# Mutating a nanobody against an acyl carrier protein

The target is an acyl carrier protein from Rhodobacterales: MTATTEALTLDRMRADIAEALDLGPEEVPVDEHLGDLGLDSIALIRLLVGWENIQPSLPSSKLYECETLEEFWQIAKAAQ

The starting nanobody, numbered sequentially along its chain, is: EVQLQASGGGFVQPGGSLRLSCAASGYTSSIDNVGWFRQAPGKEREFVSAIIGDGGEETYYADSVKGRFTISRDNSKNTVYLQMNSLRAEDTATYYCAPLYSNFPWRGFRDPDYWGQGTQVTVSS

This is the structural model for those sequences.
């Protein structure tokens, strides 16, 4: 359930990653390389496009350099 | 294992057009999912466009190229194209195409072996 009227949250991004990986949110640490958790490049692109739909201010070129939830979150937070 | 070759680069004036090609080499059967990236001198490599799926196409564009570039596939030639229109000086870069994989761990876009050879696009008057 998304209650915010503003933008992406760390919890939302973690939940989206967890769903893509078929994991619980507690199994997605902020500093783990998401490829090491099993993320493939197609899932990554789908996540990033979905996040851009939620928060259009995201700088798409910077997102494709990220490898961890923390990096994605910091970029989303900075663009709010 | 898919090996992809980007081609079709060249010199063009601002406002001009180029079409880049991305084709499998070696023993690969088909190209299902392809991403285009580019790197200008002194800058980080950046995402340009992607095409996903051979039957129901999902296409993605970086904001900087949206409306000017079009990605497409010709399955009869097993080739993905990037049509670049309304080119600007800031589009000058080496362009790379690379495979996108399902069910294979993503290793990050910093691996130089992932990129192979690129094709140079130079936009100048």
């Amino acid at each position: 359930m998304t209650a915010t009227t503003e933008a992406l949250t760390l919890d939302r991004m973690r939940a989206d990653i967890a769903e893509a990986l078929d994991l619980g949110p507690e199994e997605v640490p902020v500093d783990e390389h998401l490829g090491d958790l099993g993320l493939d490049s197609i899932a990554l692109i789908r996540l990033l496009v979905g996040w851009e739909n939620i928060q259009p201010s995201l700088p798409s070129s910077k997102l494709y350099e990220c490898e961890t939830l923390e990096e994605f979150w910091q970029i989303a937070k900075a663009a709010q | 294992e898919v090996q992809l070759q980007a081609s079709g680069g060249g010199f063009v004036q601002p406002g001009g057009s180029l079409r880049l090609s991305c084709a499998a080499s070696g023993y690969t059967s088909s190209i299902d999912n392809v991403g285009w990236f580019r790197q200008a001198p002194g800058k980080e490599r950046e995402f340009v466009s992607a095409i996903i799926g051979d039957g129901g196409e999902e296409t993605y564009y970086a904001d900087s190229v949206k409306g000017r570039f079009t990605i497409s596939r010709d399955n009869s030639k097993n080739t993905v194209y990037l049509q670049m229109n309304s080119l600007r000086a800031e589009d000058t870069a080496t362009y790379y195409c690379a495979p996108l994989y399902s069910n294979f761990p993503w290793r990050g876009f910093r691996d130089p072996d992932y990129w192979g050879q690129g094709t140079q696009v130079t936009v100048s008057s």

All structures and binding effects here are computed, not measured.

Variant 1. With A50Y/L100K, the complex is predicted to be far more loosely bound than with the starting nanobody, which remains the reference. There, binder Ala50 (CDR2) grazes target Ile45 and binder Leu100 (CDR3) rests against it. The variant cannot be placed reliably, perhaps because a bulky ring or a charge suits this nonpolar spot poorly.

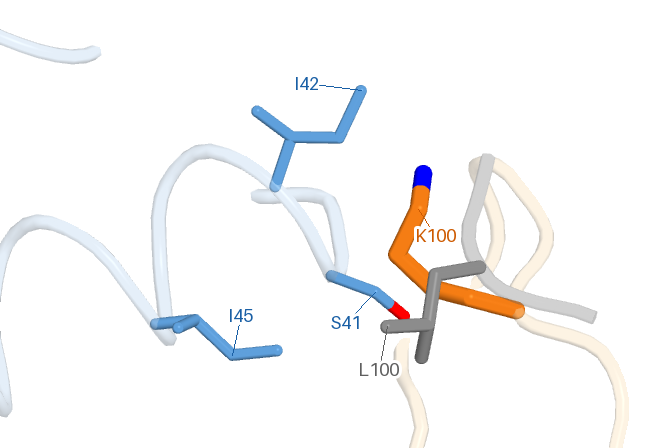
L100K near target Ser41, Ile42 and Ile45, with the old side chain gray, the new one orange and target residues blue. Here and below, any dashes link polar atoms that lie close in one sampled model; the description keeps to bonds found in a majority of the models.

Variant 2. The predicted outcome of Y101G/F104M is a more stable complex, and this becomes the reference. In CDR3, Gly101 keeps the hydrogen bond that Tyr101 made to target Ser41, a backbone interaction that needs no ring. Phe104 brushed target Leu39 and Asp40, whereas Met104 brushes Ser41. These small differences do not explain the gain.

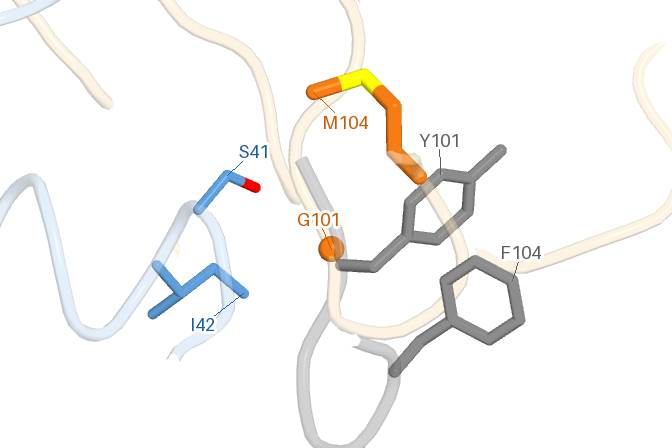
Y101G/F104M near target Ser41 and Ile42.

Variant 3. With A50I/S102N/R110K, the modelled association deteriorates, and the reference stands. Binder Ile50 meets target Ile45 more fully, but framework Phe47 loses it. Asn102, like the serine before it, only skims target Asp40. In CDR3, Arg110 formed a salt bridge with target Glu67 and a hydrogen bond to the Glu65 backbone; Lys110 merely lies against Glu65. Keeping the charge does not preserve arginine's interactions.

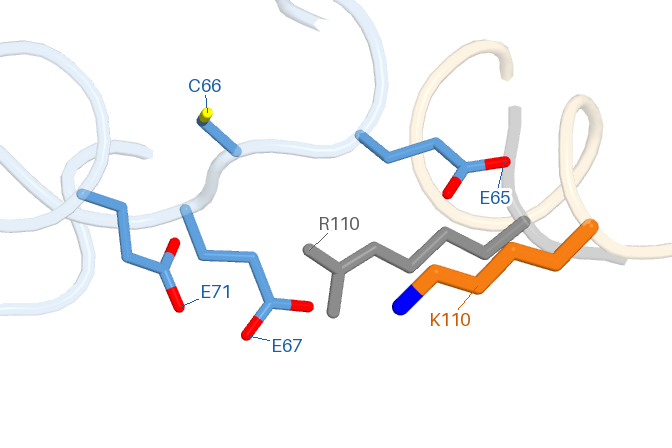
R110K near target Glu65, Cys66, Glu67 and Glu71.

Variant 4. Next to the reference, the I52F/F109P variant is predicted to bind worse and is set aside. In CDR2, Phe52 extends the isoleucine's contact with target Ile42 to Ile45, while binder Leu100 moves from Ile45 to Ser41. In CDR3, Phe109 lay against target Ser41 and Leu44, but Pro109 only grazes Tyr64. Losing that ring, or constraining the loop, may be the cost.

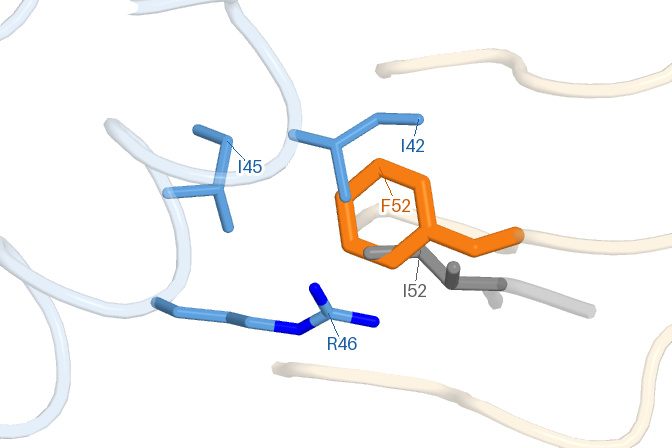
I52F near target Ile42, Ile45 and Arg46.

Variant 5. Relative to the reference, I52D/G101S weakens the computed association and is dropped. Binder Asp52 still touches target Ile42 and gains a salt bridge to Arg46, but binder Glu58 loses its own, so the bridge only changes hands. Binder Ser101 retains the backbone bond to target Ser41, while Trp106 loses target Leu39. A carboxylate probably makes a poor neighbour for nonpolar Ile42.

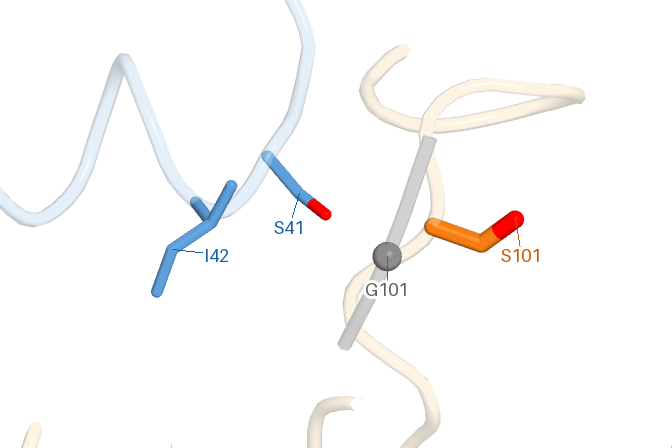
G101S near target Ser41 and Ile42.

Variant 6. For I52L/E58D/F109N/R110T, predicted binding is down, and the reference stays. The binder shifts, with Leu52 meeting target Ile45 and Arg46 instead of Ile42, and Asp58 preserving the bridge to Arg46. Asn109 and Thr110 lose the hold their predecessors had around target Leu44 and Glu67, and binder Trp106 loses part of its footing. New framework contacts apparently cannot make up for a loosened CDR3.

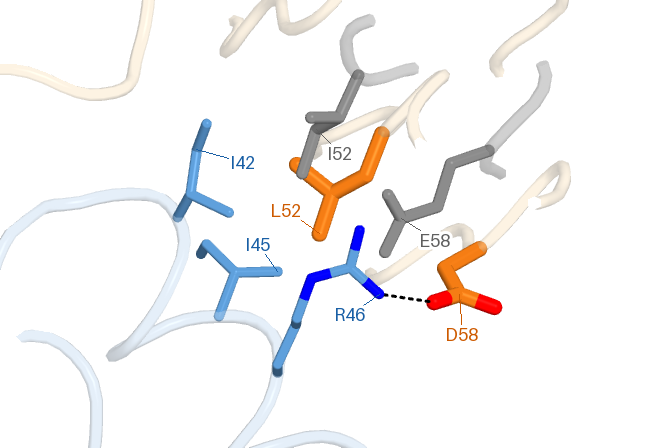
I52L/E58D near target Ile42, Ile45 and Arg46.

Variant 7. With N33M/E58R/S102T, the complex looks far looser in the prediction, and the variant is discarded. In the reference, Asn33 (CDR1) touches target Ile42, Glu58 (CDR2) pairs with target Arg46, and Ser102 skims target Asp40. No dependable arrangement emerges for the variant. Repulsion between binder Arg58 and target Arg46 is a plausible contributor.

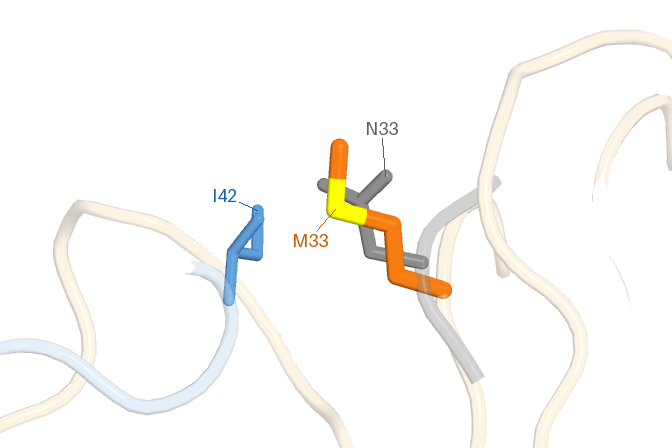
N33M near target Ile42.

Variant 8. The computed outcome of E58V/P105L/W106D is a stabilized complex, which becomes the reference. Binder Val58 trades the Arg46 salt bridge for nonpolar contact with target Val49, while position 105 stays out of contact. Asp106 gives up the tryptophan's broad patch, including target His33, Gly35, Leu39, Leu44 and Glu67. However, the binder resettles and its Phe109 takes over that patch, also forming a backbone-to-backbone hydrogen bond with target Ser41. Binder Ala50 and Ile52 close on target Ile45 as Leu100 leaves it. The gain may come from this rearrangement as a whole.

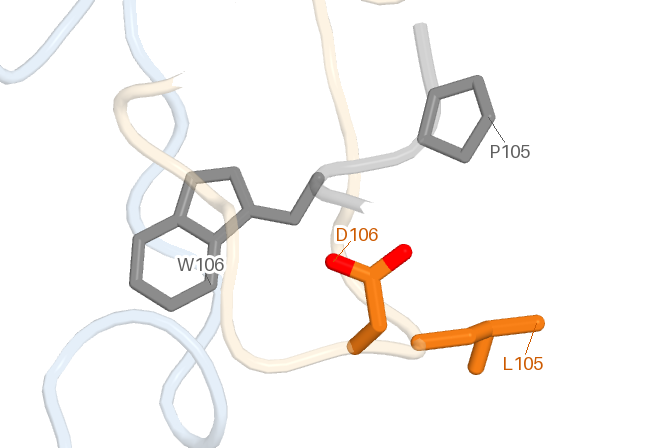
W106D/P105L, with the old binder laid onto the new pose and no target residue close enough to draw.

Variant 9. With I52Q/G101L/S102G/F109H, the predicted association deteriorates sharply, so the reference is kept. No reliable placement is found. Polar side chains replace binder Ile52, which lay against target Ile42, Ile45 and Arg46, and Phe109, which filled the patch around target Leu39 and Leu44. Either change could be costly, as could altering binder residues 101 and 102 beside target Ser41 and Asp40.

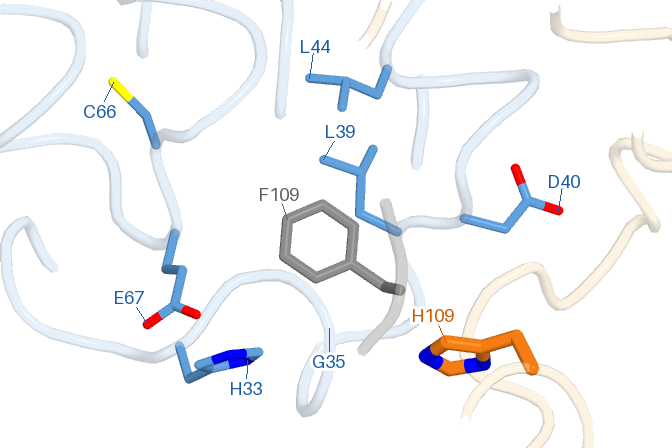
F109H near target His33, Gly35, Leu39, Asp40, Leu44, Cys66 and Glu67, with the variant laid onto the earlier design's pose.

Variant 10. Next to the reference, the I52L/G101M variant is expected to bind far worse and is not kept. Binder Leu52 touches the same target residues as the isoleucine. Met101, however, loses the backbone bond to target Ser41 and only brushes Asp40 and Ser41 as the binder shifts. This points to position 101, where a side chain may hinder the backbone's approach.

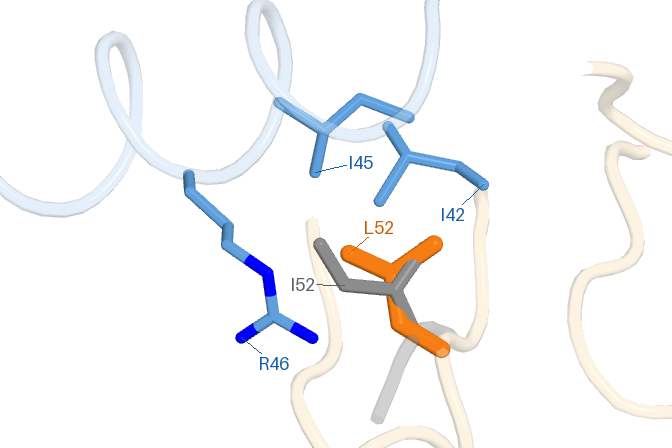
I52L near target Ile42, Ile45 and Arg46.

Variant 11. Relative to the reference, N103L/F109L weakens the modelled association and is dropped. In CDR3, Leu103 reaches target Ser41, where the asparagine had no lasting contact. Leu109 loses both the phenylalanine's patch and its backbone bond to Ser41. Hydrophobicity alone seems insufficient here; the flat ring's shape probably matters.

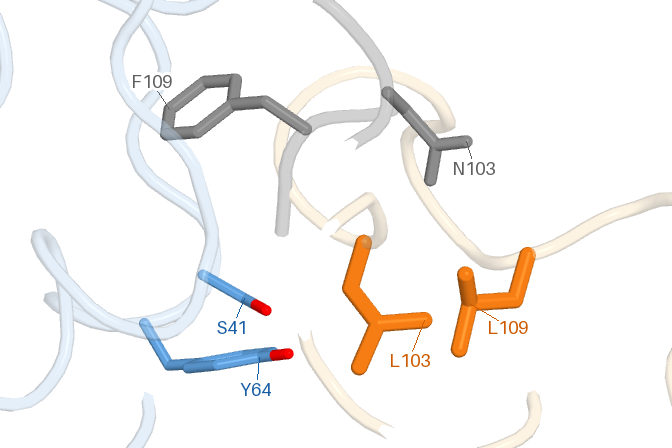
F109L/N103L near target Ser41 and Tyr64, with the old binder laid onto the new pose.

Variant 12. For N33D/G53Y/L100D/R107H, predicted binding is far down, and the reference stands. Binder Asn33 and Leu100 touched target Ile42 and Ser41, Gly53 grazed target Arg46, and Arg107 had no persistent partner. The variant's position is too uncertain to show contacts. Adding carboxylates near Ile42 and acidic Asp40 of the target may be unfavorable.

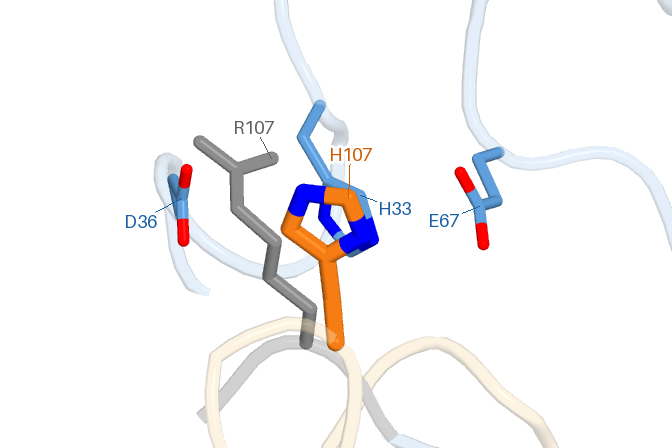
R107H near target His33, Asp36 and Glu67.

Variant 13. With A50G/I52D, the modelled complex is much more loosely bound, and the variant is set aside. Binder Gly50 loses the alanine's contact with target Ile45. Asp52 keeps target Ile42 and bridges to Arg46, but also leaves Ile45. The binder shifts, pulling framework Tyr60 and Asp63 away from target Leu48, Pro59 and Ser60. A salt bridge seems a poor exchange for covering Ile45.

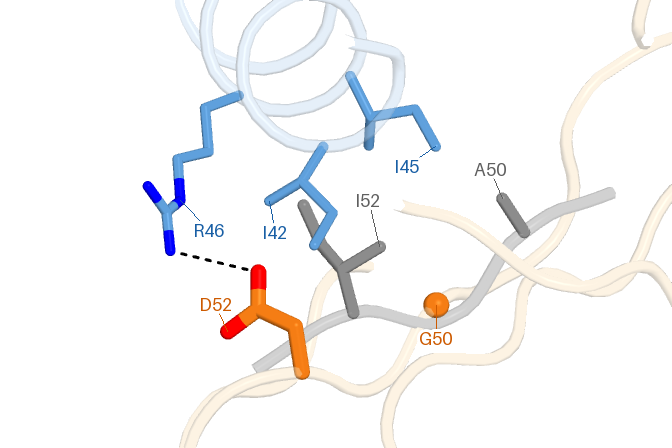
I52D/A50G near target Ile42, Ile45 and Arg46.

Variant 14. The predicted outcome of S102N/R110L/D111Y is an essentially unchanged complex, so the reference stays. Binder Leu110 gives up arginine's salt bridge to target Glu67 and backbone bond to Tyr64, but lies against Leu44 and Tyr64. In CDR3, Tyr111 brushes target Tyr64 and Glu65, which the aspartate did not, and Asn102 loses a faint contact with target Asp40. Nonpolar gains may offset polar losses.

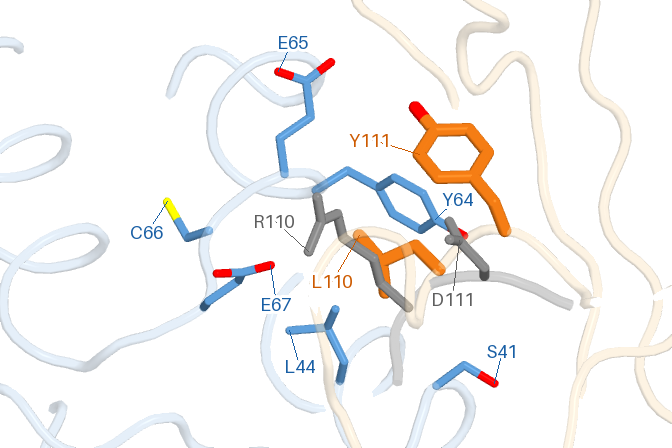
R110L/D111Y near target Ser41, Leu44, Tyr64, Glu65, Cys66 and Glu67.

Variant 15. With L100Q/R110E, the computed association deteriorates, and neither mutation is kept. Binder Gln100 exchanges contact with target Ser41 for a hydrogen bond to Tyr64. Binder Glu110 disengages, plausibly repelled by target Glu65 and Glu67, which suited arginine. The binder shifts, its Asn33 leaving target Ile42 and its Phe47 and Ala50 leaving Ile45.

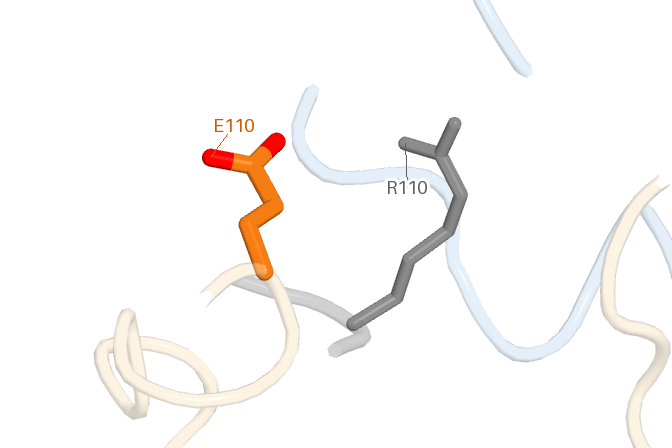
R110E, with the old binder laid onto the new pose and no target residue close enough to draw.

Variant 16. Next to the reference, the N33S/I52L/G56Y/D111Y variant is predicted to bind better and takes its place. Binder Ser33 and Leu52 preserve the contacts around target Ile42, while Tyr56 (CDR2), like the glycine, makes none that last. Tyr111 now lies against target Tyr64 and Glu65 and hydrogen-bonds to Glu65, and binder Asp54 gains a salt bridge to target Arg46. Replacing an unpaired aspartate near acidic Glu65 plausibly helps, although no mutation can be credited alone.

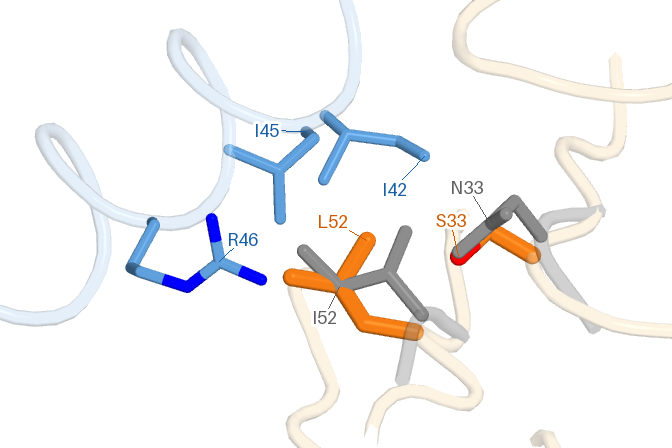
I52L/N33S near target Ile42, Ile45 and Arg46.

Variant 17. Relative to the reference, L52D/T59K/G101W greatly weakens the predicted association and is discarded. The model finds no trustworthy placement. Binder Leu52 covered target Ile42, Ile45 and Arg46, Thr59 (CDR2) grazed target Val49, and Gly101 bonded to target Ser41. Charge on the nonpolar patch and bulk beside Ser41 are both likely liabilities.

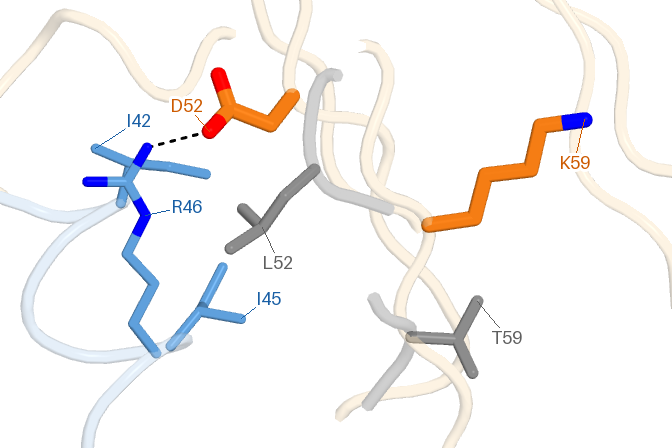
L52D/T59K near target Ile42, Ile45 and Arg46.

Variant 18. For S33D/G101D/R107I/F109W, computed binding is far down, and the reference holds. Binder Asp33 still touches target Ile42, but Leu52 no longer does. Ile107 loses the arginine's contact with target His33 and salt bridge to Asp36. Trp109 keeps much of the phenylalanine's patch but misses target His33 and Glu67. Both Asp101 and Trp109 lose their backbone bonds to target Ser41, suggesting that CDR3 no longer seats properly.

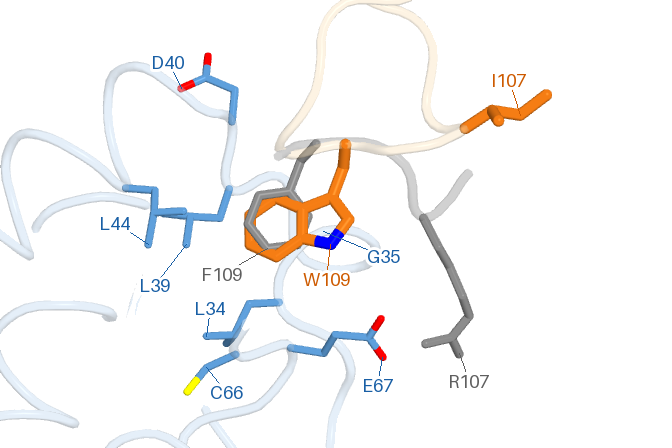
F109W/R107I near target Leu34, Gly35, Leu39, Asp40, Leu44, Cys66 and Glu67.

The best design is variant 16, which carries N33S/I52L/G56Y/E58V/Y101G/F104M/P105L/W106D/D111Y. It has a confidently modelled interface and is predicted to bind far better than the starting nanobody.

Its sequence is: EVQLQASGGGFVQPGGSLRLSCAASGYTSSIDSVGWFRQAPGKEREFVSAILGDGYEVTYYADSVKGRFTISRDNSKNTVYLQMNSLRAEDTATYYCAPLGSNMLDRGFRYPDYWGQGTQVTVSS

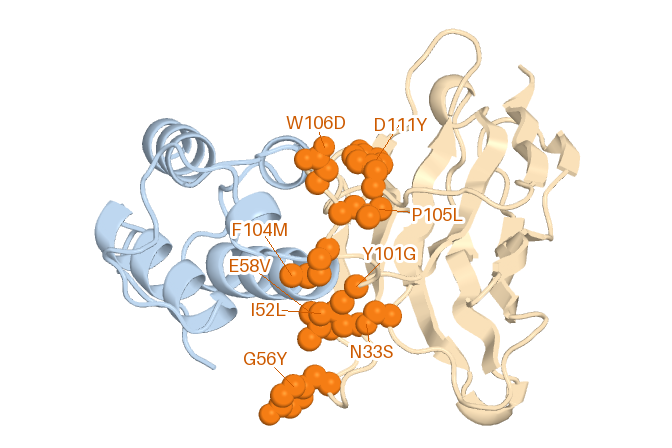
The final complex, with the target pale blue, the binder pale orange and side chains that differ from the start as orange spheres.

Because mutations always come in groups, preferences at single positions are inferences. The predictions favor nonpolar cover for target Ile42, Ile45 and Val49, supplied by binder Ala50, Leu52 or Ile52, and Val58, with framework Phe47 and Tyr60 alongside. They favor Phe109 in the patch around target Leu39 and Leu44, and Gly101 beside Leu100, with residues 101 and 109 both reaching target Ser41 through their backbones.

Around this core, the favored design has complementary charges: binder Arg107 meets target Asp36, Arg110 meets Glu65 and Glu67, Asp54 meets Arg46, and Lys66 meets Glu52. Binder Phe37, Phe47 and Tyr111 give target Tyr64 aromatic neighbours, and binder Asp63 hydrogen-bonds to the target backbone at Ser60 and Ser61.

The predictions argue against replacing binder Ala50, Gly101 or Phe109, placing aspartate at 33 or 52, making position 100 polar or charged, and setting like charges face to face at 58 or 110.